A protein surface that mixes carboxylates with exposed nonpolar groups poses a double problem: a binder must compensate the charges it strips of water while fitting closely against the hydrophobic parts. The target here, an HMA domain-containing protein from Mycoplasmatota, presents such a surface to a nanobody.

Target sequence: MDMEKHMSIKGITCAGCLNRIDQGLKALGVFKFDYDFVNHDALIFYDDEDTSIDEIIKTINDMGYEANSI

Starting nanobody: QVQLQESGGGLVQAGGSLRLSCAASGSTSNIFRMGWYRQAPGKLRELVAAITIYGRIRYADSVKGRFTISRDNAKNTVYLQMNSLKAEDTAVYYCNAKMILGDRLVDYWGQGTQVTVSS

Structure prediction before any mutation:
Amino acid sequence: MDMEKHMSIKGITCAGCLNRIDQGLKALGVFKFDYDFVNHDALIFYDDEDTSIDEIIKTINDMGYEANSI
Amino acid sequence: QVQLQESGGGLVQAGGSLRLSCAASGSTSNIFRMGWYRQAPGKLRELVAAITIYGRIRYADSVKGRFTISRDNAKNTVYLQMNSLKAEDTAVYYCNAKMILGDRLVDYWGQGTQVTVSS
Repeated sequence: MDMEKHMSIKGITCAGCLNRIDQGLKALGVFKFDYDFVNHDALIFYDDEDTSIDEIIKTINDMGYEANSI
Repeated sequence: QVQLQESGGGLVQAGGSLRLSCAASGSTSNIFRMGWYRQAPGKLRELVAAITIYGRIRYADSVKGRFTISRDNAKNTVYLQMNSLKAEDTAVYYCNAKMILGDRLVDYWGQGTQVTVSS
């Protein structure tokens, strides 16, 4: 099932950081990742047959950022 | 618009092997994931195996260790190597492609190929 999740992600300070997160999420099976630098939040689009919100949050946190569901 | 062509189905004895192929043609640039689903009579269609363009692979628990999915990116073709086949693997196998359309994935399906495992 197609999932759209809204979350906050803190600690992103540059385009290189964002690209690293994007690549890590695509490796999990996320097909779209939209980050808002003004509000420090993101929309993440994935299929729940490929990955889960918990796996996504863990992956972002393991990279040294702070992700929380909104 | 994507067309999916399956091949490789048939009748095989238990313990035997089959290799399914699915070739995608048409507007293939937005394919995110390809895979195989199966449906036995009176049962729901279930995921067998899938592979994304980024290399993430999923298998149903019932086929892990026996089935292998692979993809030829240059030809937009996925394969399912099915080893150690059991009667419970008897089903119609459908190729599936998930295409990115904006914020959604859209499913395309093949016609299906019958796999029958006999004792």

All structures and outcomes below are predictions from a structural model and have not been verified by experiment. Numbering is sequential along each chain and follows no antibody scheme. Target residues are identified as such, and all others belong to the nanobody. Each mutant is compared with the parent sequence, the best design up to that point.

## Mutant 1: L105M

Leu105 in CDR3 lies against target Phe31 and Asp47, and its backbone hydrogen-bonds to target Asp2. With methionine here, predicted binding is reduced. The model finds no reliable binding arrangement, so any explanation is tentative, but a flexible, unbranched chain may fill this space less well.

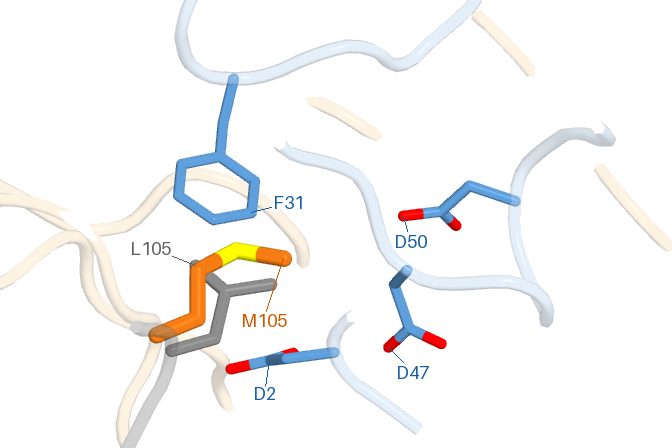
L105M beside target Asp2, Phe31, Asp47 and Asp50, with the old side chain gray, the new one orange and target residues blue. In every panel, a dashed line is a polar contact in that particular model; the description keeps to bonds found in a majority of the models.

## Mutant 2: I100Y

Ile100, also in CDR3, rests on target Phe31. Tyrosine in its place is predicted to destabilize the complex greatly. The mutant cannot be placed with confidence, perhaps because the larger ring lacks room.

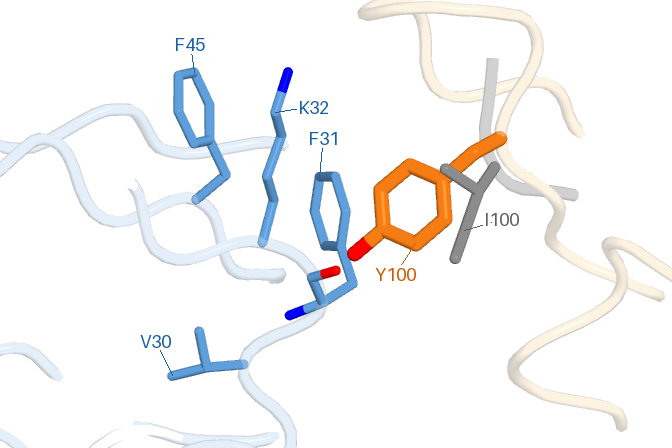
I100Y superimposed on the parent's pose, near target Val30, Phe31, Lys32 and Phe45.

## Mutant 3: F32H

Phe32 in CDR1 covers target Gly29, Val30 and Phe31. When it becomes histidine, the modelled interface improves. His32 still touches target Gly29 and Phe31 and adds a hydrogen bond to target Asp50, suggesting that a polar ring suits this border between nonpolar and acidic surfaces.

Elsewhere, Arg58 gains a salt bridge to target Glu49, while Tyr37, Arg56 and Lys98 lose polar links to target Glu49, Leu28 and Asp47, respectively. F32H is carried forward.

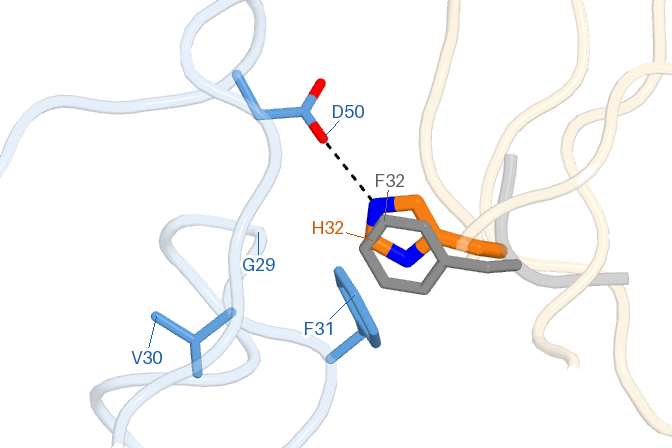
F32H with target Gly29, Val30, Phe31 and Asp50.

## Mutant 4: R104K

Arg104 in CDR3 only grazes target Asp2 and Phe31. Lysine leaves predicted binding essentially unchanged. It keeps both the charge and the marginal contact, as expected of a conservative change at the rim, and is not adopted.

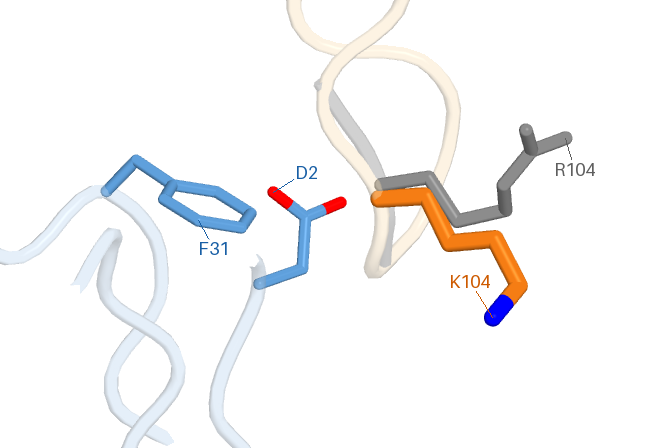
R104K near target Asp2 and Phe31.

## Mutant 5: R58T

Arg58 in CDR2 lies along target Glu49 and forms a salt bridge with it. The threonine mutant is predicted to bind worse. Thr58 scarcely reaches target Glu49 and Asp50, and His32 loses its bond to the latter. These losses apparently outweigh the restored links from Tyr37 and Lys98 to target Glu49 and Asp47.

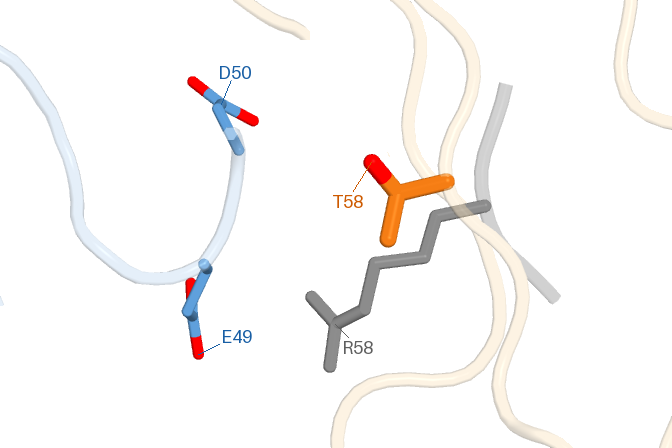
R58T beside target Glu49 and Asp50.

## Mutant 6: R58T, R104K, D107P

The two preceding mutations, at the arginine paired with target Glu49 and the arginine at the rim, now join a proline replacing CDR3 Asp107, which has no persistent target contact. The combination is favored by the calculation, and all three enter the parent sequence.

Thr58 now hydrogen-bonds to target Asp50. Framework residues Tyr37 and Leu47 close against target Glu49, with Tyr37 also donating a hydrogen bond. His32 gives up its packing against target Gly29 and its bond to target Asp50. Proline may restrain CDR3 helpfully, but it is not tested alone, so the gain belongs to the set.

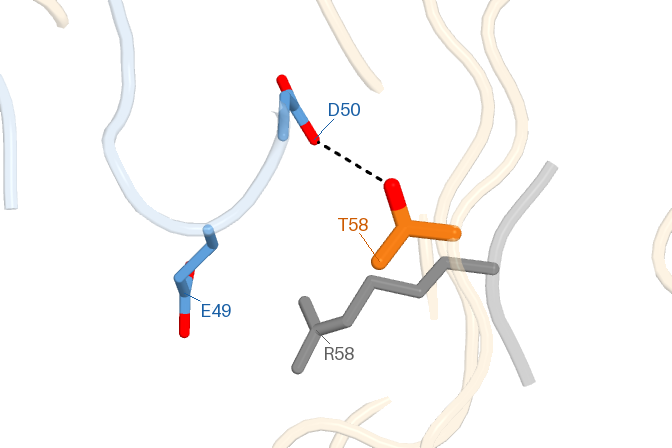
R58T in the triple mutant, with target Glu49 and Asp50.

## Mutant 7: H32N, Y54W, R56L

His32 touches target Phe31 and bonds to the backbone of target Gly29. In CDR2, Tyr54 leans on target Lys26, while Arg56 pairs with target Glu55 and bonds to the target backbone at Leu28 and Asp50. Replacing all three sharply reduces predicted binding, and no dependable pose emerges. Leucine cannot reproduce the polar bonds of arginine, although the other mutations may also contribute.

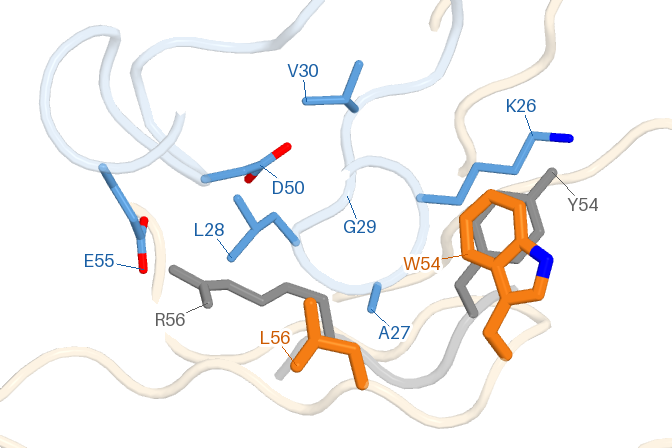
R56L and Y54W among target residues including Lys26, Leu28, Asp50 and Glu55.

## Mutant 8: Y54L

Here Tyr54 alone is changed, where it meets Lys26 on a target helix. The modelled interface deteriorates markedly. Leucine still touches that lysine and His32 regains packing against target Gly29, but Arg56 loses its own packing there and Thr58 its bond to target Asp50. The tyrosine ring may help position the rest of CDR2.

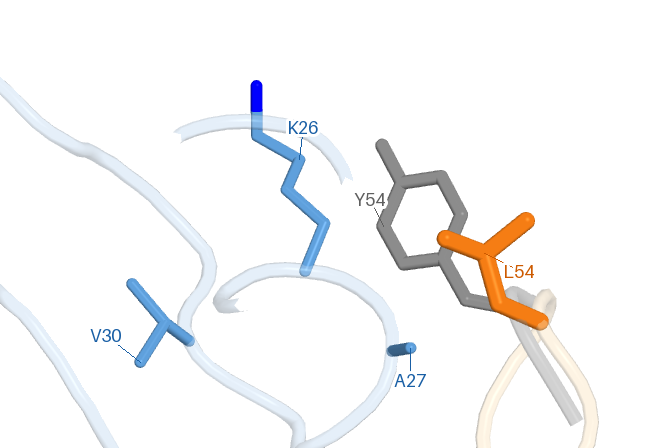
Y54L with target Lys26, Ala27 and Val30.

## Mutant 9: I100L, G102P, K104R

Within CDR3, Ile100 contacts target Phe31, Gly102 brushes target Lys32, and Lys104 sits at the rim. Mutating them together makes no appreciable difference to predicted binding, and the parent sequence stands. Leu100 preserves the nonpolar contact, Arg104 stays peripheral, and the Pro102 backbone accepts a hydrogen bond from target Lys32. That gain may be offset as His32 loses its bond to target Gly29 and Leu105 its contact with target Asp47.

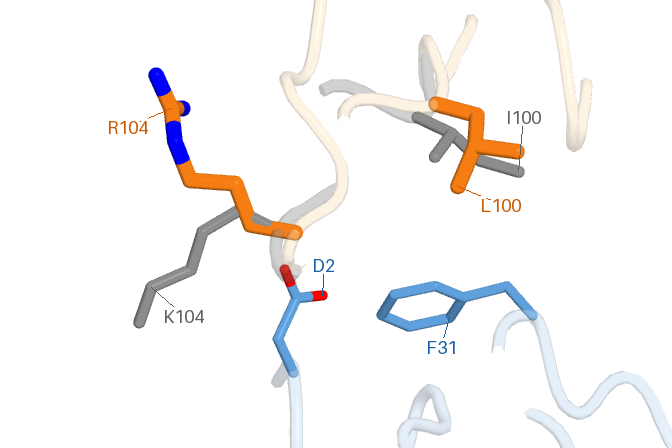
I100L and K104R near target Asp2 and Phe31.

## Mutant 10: L105I

Leu105, now nestled among target Asp2, Phe31 and Asp47, is exchanged for its isomer. The mutant is predicted to bind far worse. Isoleucine reaches the same partners, yet His32 loses its bond to target Gly29 and Leu47 parts from target Glu49. Branching nearer the backbone may shift the nanobody, though the contacts hardly explain so large an effect.

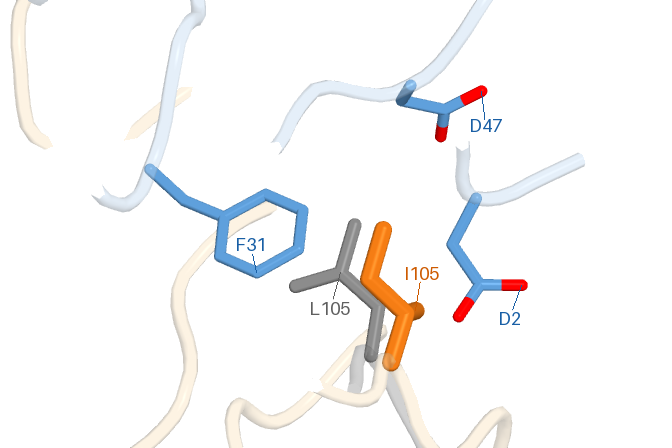
L105I with target Asp2, Phe31 and Asp47.

## Mutant 11: H32T, Y54I, K98H

His32 meets target Gly29 and Phe31, Tyr54 meets target Lys26, and Lys98 in CDR3 forms salt bridges with target Asp47 and Glu49. Their joint replacement is strongly disfavored by the calculation, which leaves the binding geometry uncertain. Histidine, shorter and mostly neutral, is probably a poor substitute for lysine, but its effect cannot be separated from the loss of the two rings.

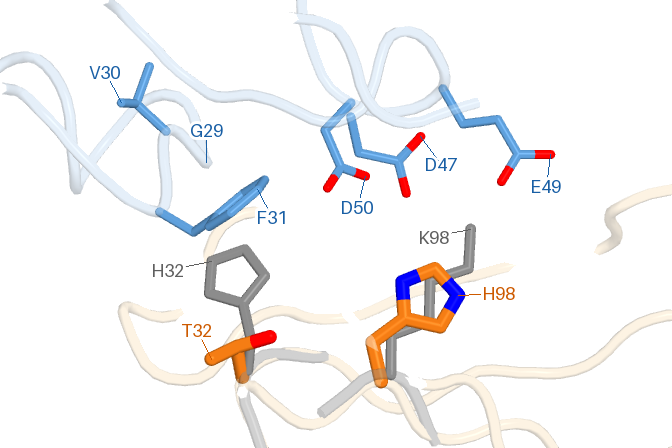
H32T and K98H overlaid on the parent's pose, near target Gly29, Phe31, Asp47 and Glu49.

## Mutant 12: T58R, G102N, K104G

Thr58 bonds to target Asp50, whereas Gly102 and Lys104 make only glancing contacts. With these three mutations, predicted binding is greatly reduced. Arg58 lies against target Glu49 and bonds to its backbone, while Tyr37 and Leu47 lose their packing there. His32 recovers its bond to target Asp50, and positions 102 and 104 remain marginal. Arginine may displace the framework, and moving a glycine may reshape CDR3.

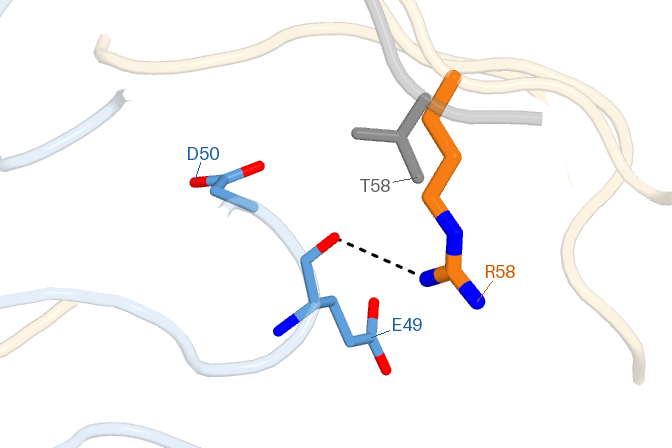
T58R beside target Glu49 and Asp50.

## Mutant 13: R33E, T52S, Y54G

Arg33 in CDR1 forms salt bridges with target Asp47, Glu49 and Asp50. Thr52 skims target Gly29 and Asp50, and Tyr54 covers target Lys26. This set of mutations is predicted to destabilize the complex severely, and it yields no credible pose. Glutamate facing an acidic cluster should be repelled, and removing the tyrosine side chain probably compounds the damage.

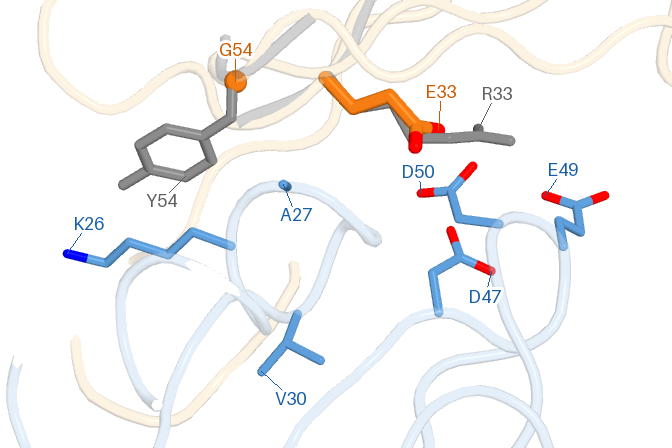
R33E and Y54G laid onto the parent's pose, near target Lys26, Asp47, Glu49 and Asp50.

## Mutant 14: H32R, R33I, T58N

These mutations replace His32 beside target Gly29 and Phe31, Arg33 at the acidic cluster, and Thr58 at target Asp50. Much weaker binding is predicted, with no arrangement certain enough to assign contacts. One reading is that an arginine at 32 cannot stand in for one at 33, because salt bridges depend on geometry as well as charge.

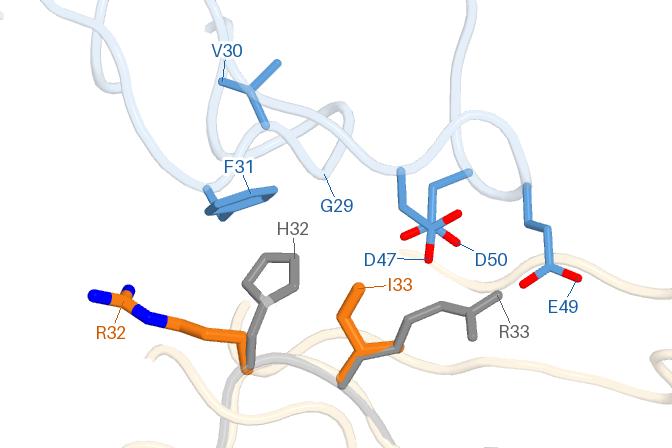
R33I and H32R superimposed on the parent's pose, near target Gly29, Phe31, Asp47, Glu49 and Asp50.

## Mutant 15: Y54H, D103A, L105V

Tyr54 contacts target Lys26, and Leu105 contacts target Asp2, Phe31 and Asp47. Asp103 in CDR3 pairs with target Lys32 and touches target Phe45. When all three shrink, the modelled interface deteriorates badly.

His54 keeps its partner, but Ala103 loses the salt bridge and Val105 no longer reaches target Asp47. Lys98 also trades target Glu49 for target Asp2. Lost charge pairing and looser packing plausibly share the cost.

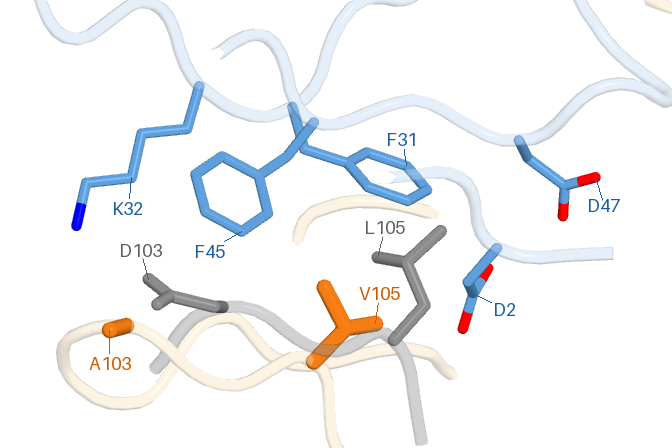
L105V and D103A with target Asp2, Phe31, Lys32, Phe45 and Asp47.

## Mutant 16: R56Y, T58R, I100A

Arg56 ties CDR2 to target Leu28, Gly29, Asp50 and Glu55, Thr58 bonds to target Asp50, and Ile100 abuts target Phe31. The calculation heavily disfavors this triple replacement and settles on no trustworthy geometry. Polar anchoring and nonpolar burial probably suffer together, so no single mutation can be blamed.

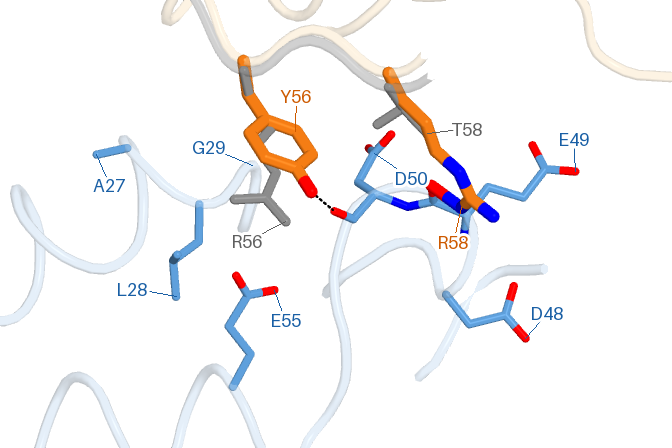
R56Y and T58R among target residues including Leu28, Gly29, Glu49, Asp50 and Glu55.

## Mutant 17: Y54E

Glutamate replaces the Tyr54 ring that lies against target Lys26. Predicted binding falls steeply. Glu54 touches the lysine without forming a salt bridge, and as with leucine, Arg56 loses packing against target Gly29 and Thr58 its bond to target Asp50. A nearby opposite charge seems to be no substitute for the broad face of tyrosine.

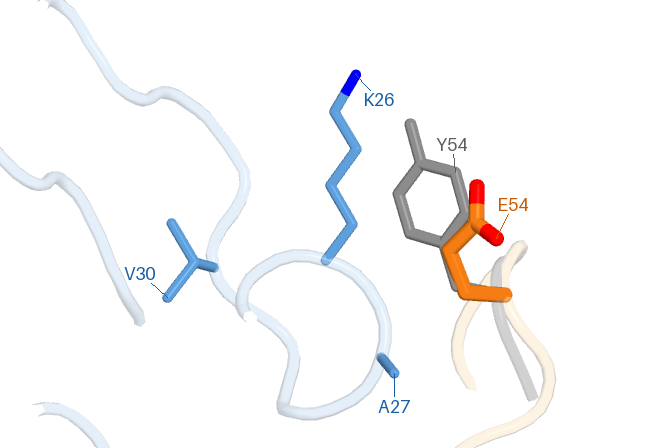
Y54E with target Lys26, Ala27 and Val30.

## Mutant 18: Y54T

The same tyrosine beside target Lys26 now becomes threonine. This mutant is predicted to bind worse, though by less than the leucine and glutamate mutants. Arg56 and Thr58 suffer the same losses, but Thr54 both touches the lysine and hydrogen-bonds to its backbone, which may partly compensate.

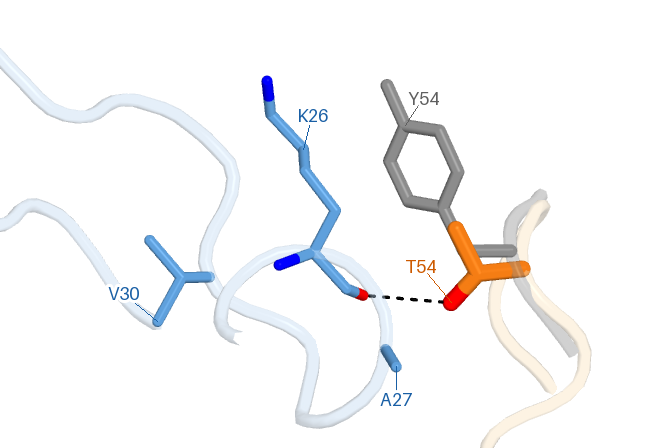
Y54T with target Lys26, Ala27 and Val30.

## Mutant 19: L105F

Phenylalanine takes the place of Leu105 among target Asp2, Phe31 and Asp47. A large destabilization of the complex is predicted. The ring retains the first two contacts but loses the third. Since methionine and isoleucine are also disfavored, this position appears to select for shape beyond simple hydrophobicity.

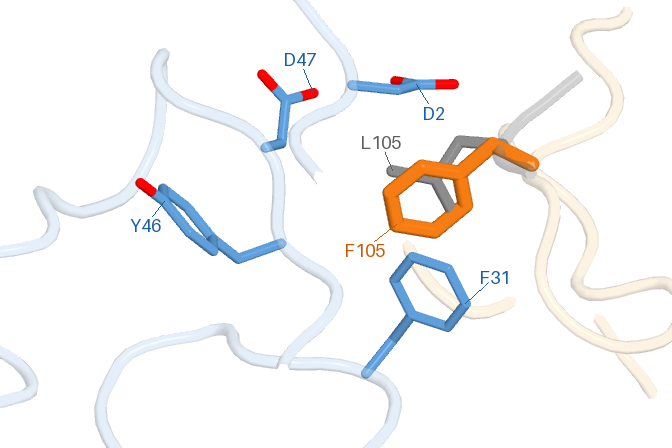
L105F with target Asp2, Phe31, Tyr46 and Asp47.

## What the target asks of a binder

The best design is mutant 6, which carries F32H, R58T, R104K and D107P. It is predicted to bind far better than the starting nanobody, and its interface is modelled with moderate confidence.

Final sequence: QVQLQESGGGLVQAGGSLRLSCAASGSTSNIHRMGWYRQAPGKLRELVAAITIYGRITYADSVKGRFTISRDNAKNTVYLQMNSLKAEDTAVYYCNAKMILGDKLVPYWGQGTQVTVSS

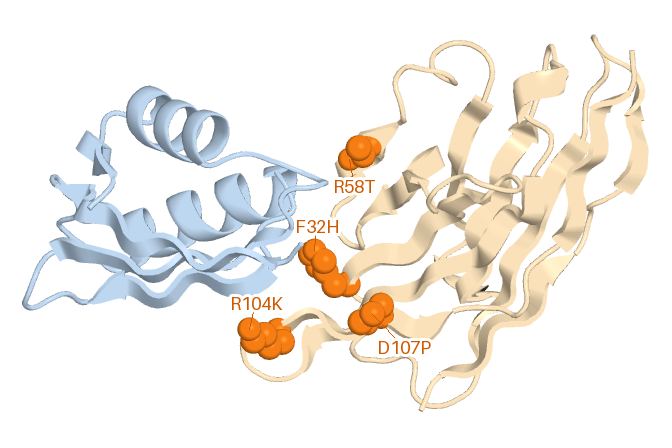
The final complex, with the target pale blue, the nanobody pale orange and side chains that differ from the start as orange spheres.

The predictions favor well-placed positive charges against the target's acidic residues: Arg33 and Lys98 at the cluster of target Asp47, Glu49 and Asp50, and Arg56 at target Glu55 and the neighboring backbone. Asp103 supplies the opposite charge for target Lys32. These roles are inferred from contacts and combined mutations, since none of the four is changed alone.

Around target Phe31, the calculation prefers leucine at 105, a medium aliphatic side chain at 100, and histidine over phenylalanine at 32. Against target Lys26, tyrosine at 54 outperforms every single replacement tried. Threonine at 58, with Tyr37 and Leu47 packed against target Glu49, is favored only in the company of Lys104 and Pro107.

The changes to avoid, according to the model, are tyrosine at 100, a differently shaped hydrophobic residue at 105, a smaller side chain at 54, and combinations that remove or reverse the anchoring charges. Even a mutation that keeps its own contacts can reduce predicted binding, so each should be judged across the whole interface.